# Antibody substitutions against a bacterial universal stress protein

Target, bacterial universal stress protein: MFKHILYPTDGSQASDQVLTHVVDLAQKFGAEVTVLHAYEFLEVIPVYETTYAYLDELETYLEGQSKEIASRIHERLSEAGVTTHTAVIKGDPGYSIVNAVDEHHCDLVVMGSRGLGPIQRFLLGSVSNYVVNHAKCPVMIVPTHATEES

Starting antibody Fv, with heavy chain (HC) and light chain (LC) each numbered sequentially: VH: QVQLVQSGAEVKKPGASVKVSCKASGYIFPFSYTNWVRQAPGQGLEWMGWILPKGGDTNYAQKVQGRVTMTADTSTSTAYMDLRSLRSDDTAVYYCARQPLVRLRGDDDDMGVWGQGTTVTVSS VL: DIVMTQTPLSLSVTPGQPASISCKSSQSLLHSNGKTYLYWYLQKPGQPPQLLIYEVSNRASGVPDRFSGSGSGTDFTLKISRVEAEDVGIYYCMQLLKLPFTFGQGTKVEIK

All structures and binding effects here are computed, and only experiments could confirm them.

## Round 1

Q: What does LC Y37V do in CDR-L1?

A: Predicted binding is about the same, so the starting design remains the running best. Tyrosine lies against target V47, whereas valine meets neighbouring P46, and one nonpolar contact may simply replace another.

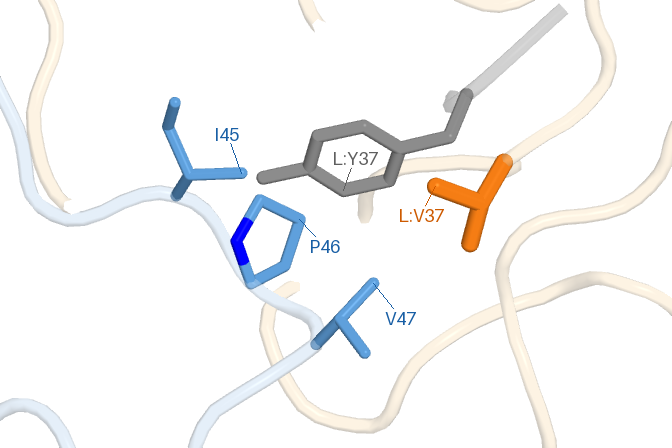
LC Y37V near target I45, P46 and V47, with the old side chain gray, the new one orange and target residues blue. The close-ups each come from a single predicted structure, whose polar contacts are dashed; the text counts only contacts that most of the models share.

## Round 2

Q: What happens with HC Q99L and D110R in CDR-H3?

A: The modelled interaction gets stronger, and both substitutions join the running best. Glutamine only grazes target I45, while leucine rests against target P46, plausibly suiting this nonpolar loop. Arginine, like the aspartate before it, hardly reaches target I45. LC L96 also gains a backbone hydrogen bond to target Y48. Neither substitution can be credited alone.

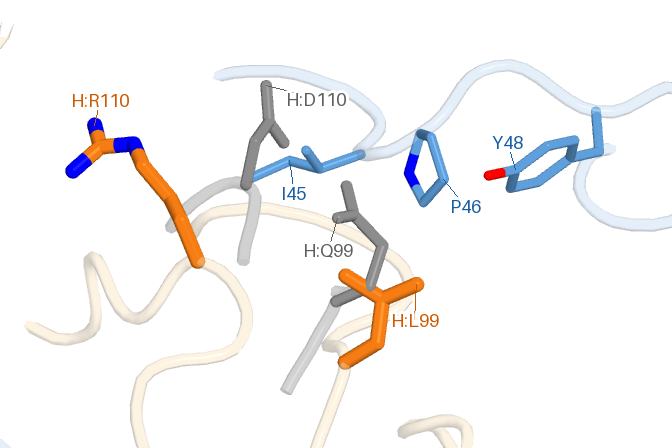
HC Q99L and D110R near target I45, P46 and Y48.

## Round 3

Q: How does HC R105F fare in CDR-H3?

A: It is predicted to bind worse and is dropped. Arginine forms a salt bridge with target E40 and touches L42 and P93. Phenylalanine keeps P93 and reaches target V127, but the pose shifts. The new nonpolar contact apparently cannot replace the charge pairing.

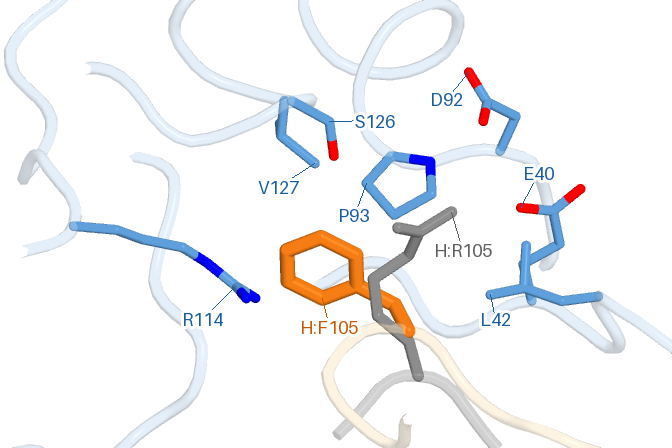
HC R105F with target E40, L42, D92, P93 and V127.

## Round 4

Q: What comes of HC W50M and K54L in CDR-H2?

A: The modelled interaction weakens, and neither is kept. Methionine retains tryptophan's contact with target Y48. Leucine retains lysine's contact with target Y54 and adds E57, though it cannot complement that acid's charge. The hydrogen bond from LC L96 to target Y48 disappears, which may contribute.

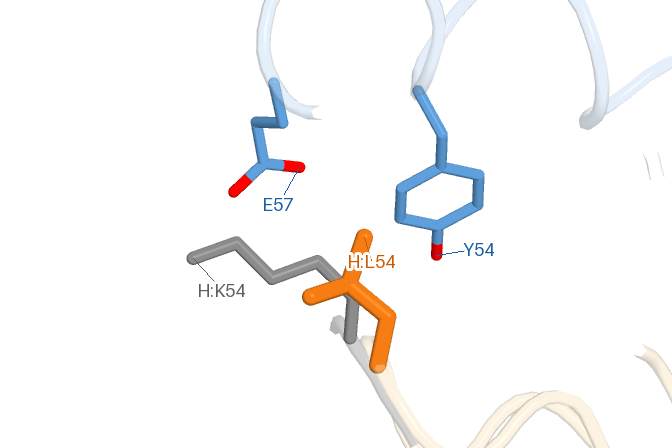
HC K54L beside target Y54 and E57.

## Round 5

Q: What about HC K54R in CDR-H2 with L104Q in CDR-H3?

A: This is expected to be a weaker binder, so the running best stands. Arginine adds a salt bridge to target E57, but glutamine gives up leucine's packing against target F41 and L62. The pose shifts, rearranging CDR-H3's backbone hydrogen bonds. Placing a polar group at that hydrophobic patch may cost more than the bridge returns.

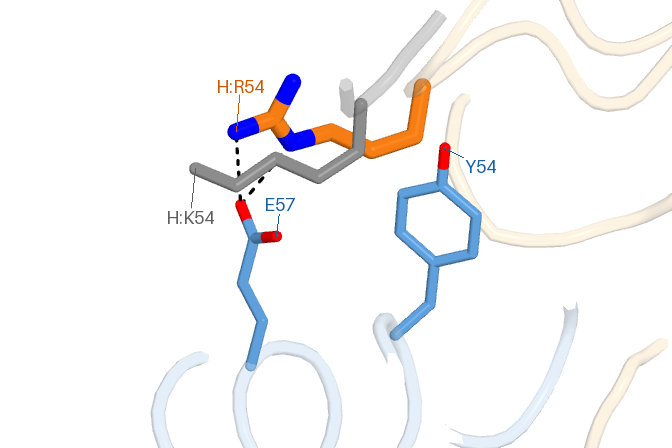
HC K54R beside target Y54 and E57.

## Round 6

Q: What follows from HC F31M in CDR-H1 and R110M in CDR-H3?

A: The design is predicted to bind far worse and is discarded. Phenylalanine spans target Y54, E57, L58 and Y61 along a helix, while arginine only brushes target I45. Losing the broad ring is a plausible cause, but the variant cannot be placed reliably, so its contacts are unknown.

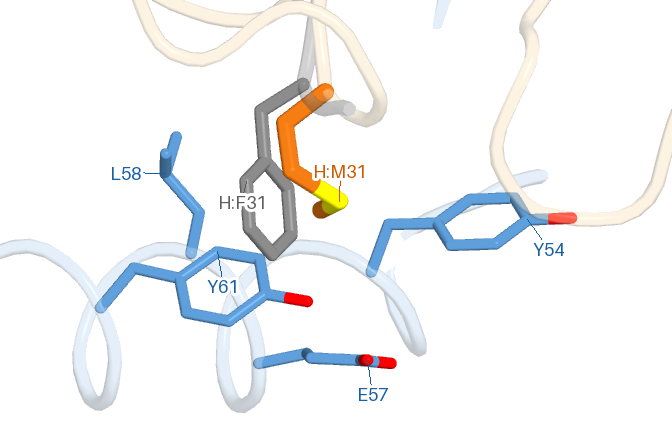
HC F31M with target Y54, E57, L58 and Y61.

## Round 7

Q: How do HC L52I in CDR-H2 and L104F in CDR-H3 play out?

A: Predicted binding improves, and both are carried forward. Isoleucine keeps leucine's contact with target Y54 and adds T50. Phenylalanine meets the same target F41 and L62 as its predecessor, perhaps filling that patch more fully. HC Y33 also gains contacts with target P46, Y48 and the T51 backbone. The gain belongs to the pair.

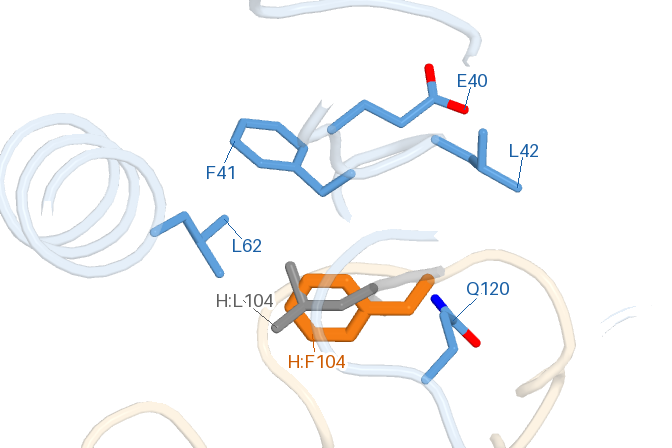
HC L104F with target E40, F41, L42 and L62.

## Round 8

Q: What is the effect of HC L101F and R103F in CDR-H3?

A: The modelled interaction gets weaker, and the pair is set aside. At HC 101, phenylalanine adds target Y54 and L58 to leucine's contact with T51. At HC 103, the backbone hydrogen bonds survive, but arginine's salt bridge to target E43 is lost. That loss may outweigh the extra packing.

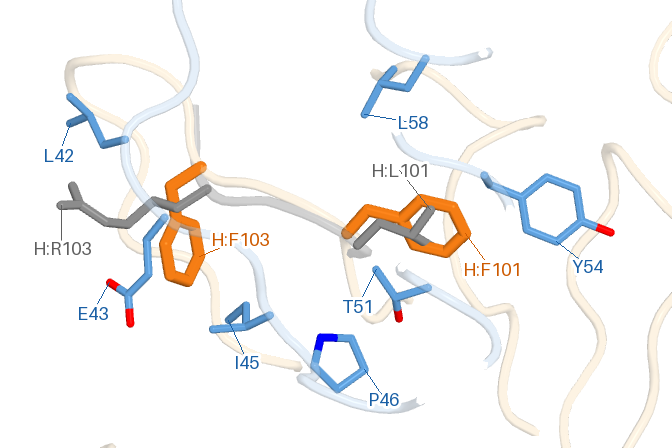
HC L101F and R103F with target E43, I45, T51, Y54 and L58.

## Round 9

Q: What does HC Y33N change in CDR-H1?

A: The variant is predicted to bind worse and is not retained. Tyrosine nestles against target P46, Y48 and T51 and hydrogen-bonds to T50 and T51. Asparagine makes no lasting contact: although polar, it is probably too short to do either job.

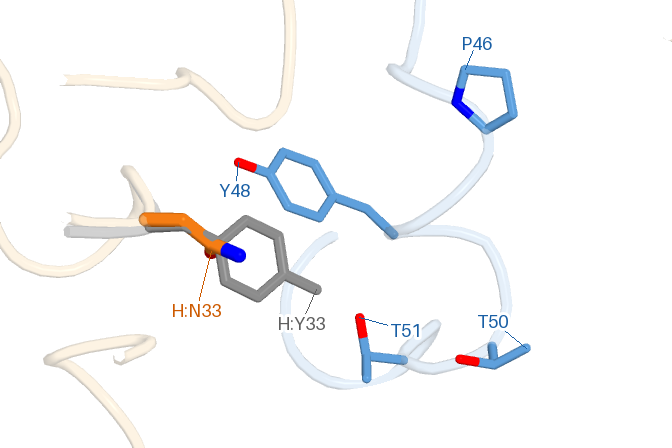
HC Y33N with target P46, Y48, T50 and T51.

## Round 10

Q: How does LC F101M fare in CDR-L3?

A: It is expected to be a stronger binder and becomes the running best. Both side chains touch target Y48. With methionine, LC L99 also reaches that tyrosine, while HC W50 trades it for target T50. A flexible side chain may let these neighbours settle better, though the contacts do not fully explain the gain.

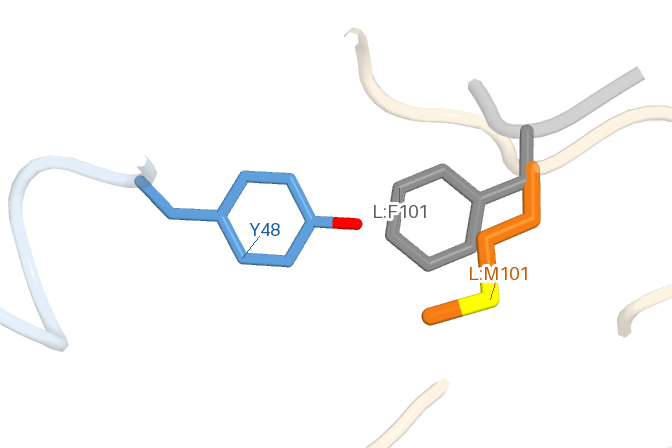
LC F101M beside target Y48.

## Round 11

Q: What happens with HC L101S in CDR-H3?

A: The modelled interaction becomes far weaker, so leucine stays. Serine keeps the backbone hydrogen bond to target I45 but contacts Y48 instead of T51. The pose shifts, and HC Y33 loses its hydrogen bond to target T50. Leucine's nonpolar bulk probably helps seat the loop.

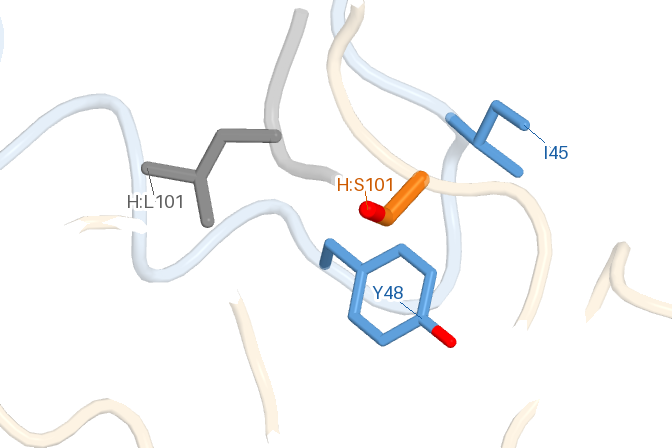
HC L101S near target I45 and Y48, with the old binder laid onto the new pose.

## Round 12

Q: What about HC G106A in CDR-H3 with LC Y37D in CDR-L1?

A: Predicted binding worsens, and neither is adopted. HC 106 has no persistent target contact before or after. LC Y37 now hydrogen-bonds to the target I45 backbone and touches V47, and aspartate does neither. Since valine was tolerated earlier, a charge beside this nonpolar loop may be the problem, though alanine could also disturb CDR-H3.

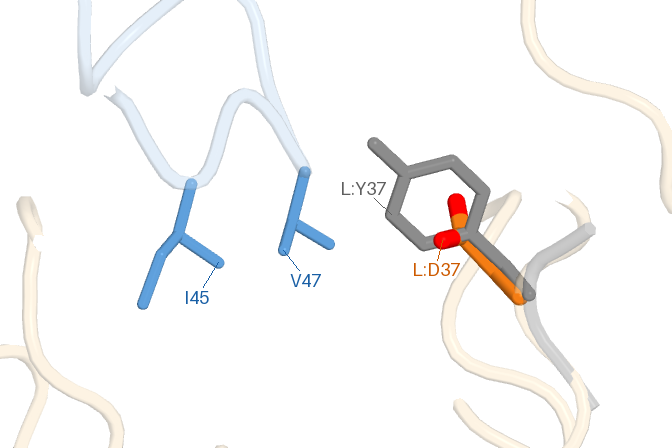
LC Y37D near target I45 and V47.

## Round 13

Q: What results from HC Y33E in CDR-H1 and G55I in CDR-H2?

A: This is expected to be a much weaker binder, leaving the running best unchanged. Glutamate keeps only target Y48 from tyrosine's network. Isoleucine leans on target Y54 but loses glycine's backbone hydrogen bond to it. Both losses could matter.

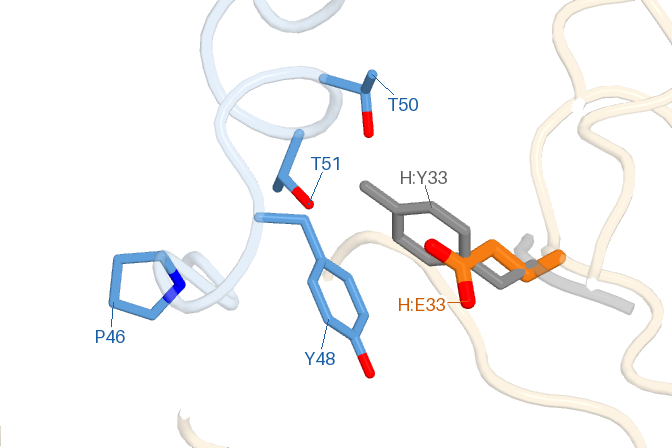
HC Y33E with target P46, Y48, T50 and T51.

## Round 14

Q: How do HC D57E in CDR-H2 and V102I in CDR-H3 turn out?

A: The design is predicted to bind worse and is left behind. Aspartate hydrogen-bonds to target Y54, which the longer glutamate only skims. Isoleucine adds target E43 and V44 to valine's F41 and L58, but HC F104 loses target F41. Either extra carbon may upset a close fit.

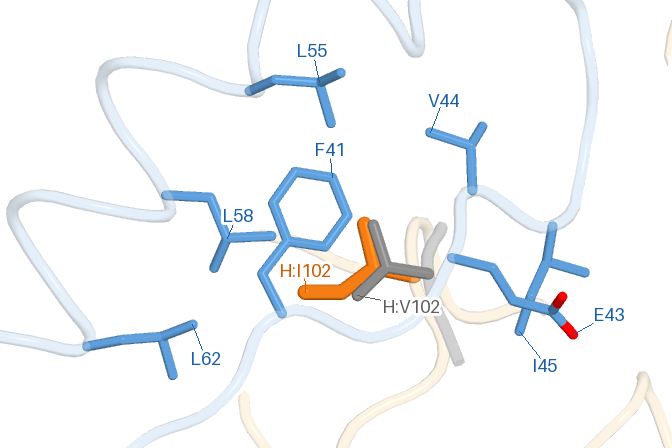
HC V102I with target F41, E43, V44 and L58.

## Round 15

Q: What does HC G55L do in CDR-H2?

A: The modelled interaction gets much weaker, so glycine stays. Like isoleucine earlier, leucine replaces the backbone hydrogen bond to target Y54 with side-chain contact. HC F31 and K54 also lose their hold on that tyrosine, suggesting that bulk here crowds the site or distorts the loop.

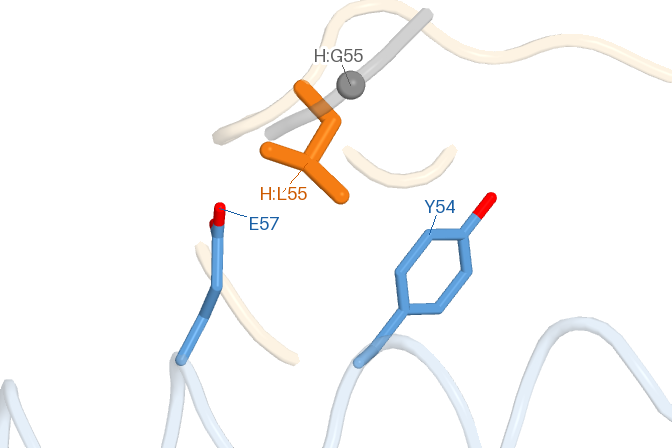
HC G55L near target Y54 and E57.

## What this target wants

The best design comes from round 10 and is predicted to bind far better than the start. It carries HC L52I, Q99L, L104F and D110R, plus LC F101M.

Final sequences: VH: QVQLVQSGAEVKKPGASVKVSCKASGYIFPFSYTNWVRQAPGQGLEWMGWIIPKGGDTNYAQKVQGRVTMTADTSTSTAYMDLRSLRSDDTAVYYCARLPLVRFRGDDDRMGVWGQGTTVTVSS VL: DIVMTQTPLSLSVTPGQPASISCKSSQSLLHSNGKTYLYWYLQKPGQPPQLLIYEVSNRASGVPDRFSGSGSGTDFTLKISRVEAEDVGIYYCMQLLKLPMTFGQGTKVEIK

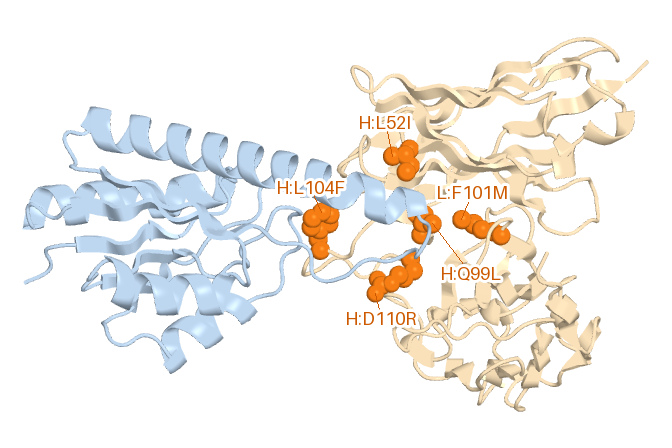
The final complex, with the target pale blue, the binder pale orange and side chains that differ from the start as orange spheres.

Along the target's helical surface, the predictions favor a tyrosine at HC 33 for hydrogen bonds to T50 and T51, and glycine at HC 55 beside target Y54. Phenylalanine at HC 31, isoleucine at HC 52 and aspartate at HC 57 also appear to suit this surface, though each is tested only in paired substitutions.

At the target's E40 to Y48 loop, they favor nonpolar side chains matched to the space: leucine at HC 99 and 101, phenylalanine at HC 104 and methionine at LC 101. They also favor positive charge facing the acids. In the final model, HC R105 pairs with target E40 and D92, while HC R103, HC R110 and LC K35 pair with target E43.

The predictions argue against bulk at HC 55, short polar residues at HC 33 or 101, and trading the salt-bridging arginines for aromatic rings. They also caution against polar or charged replacements at HC 104 and LC 37. Added packing often fails to help when it costs an existing hydrogen bond or salt bridge.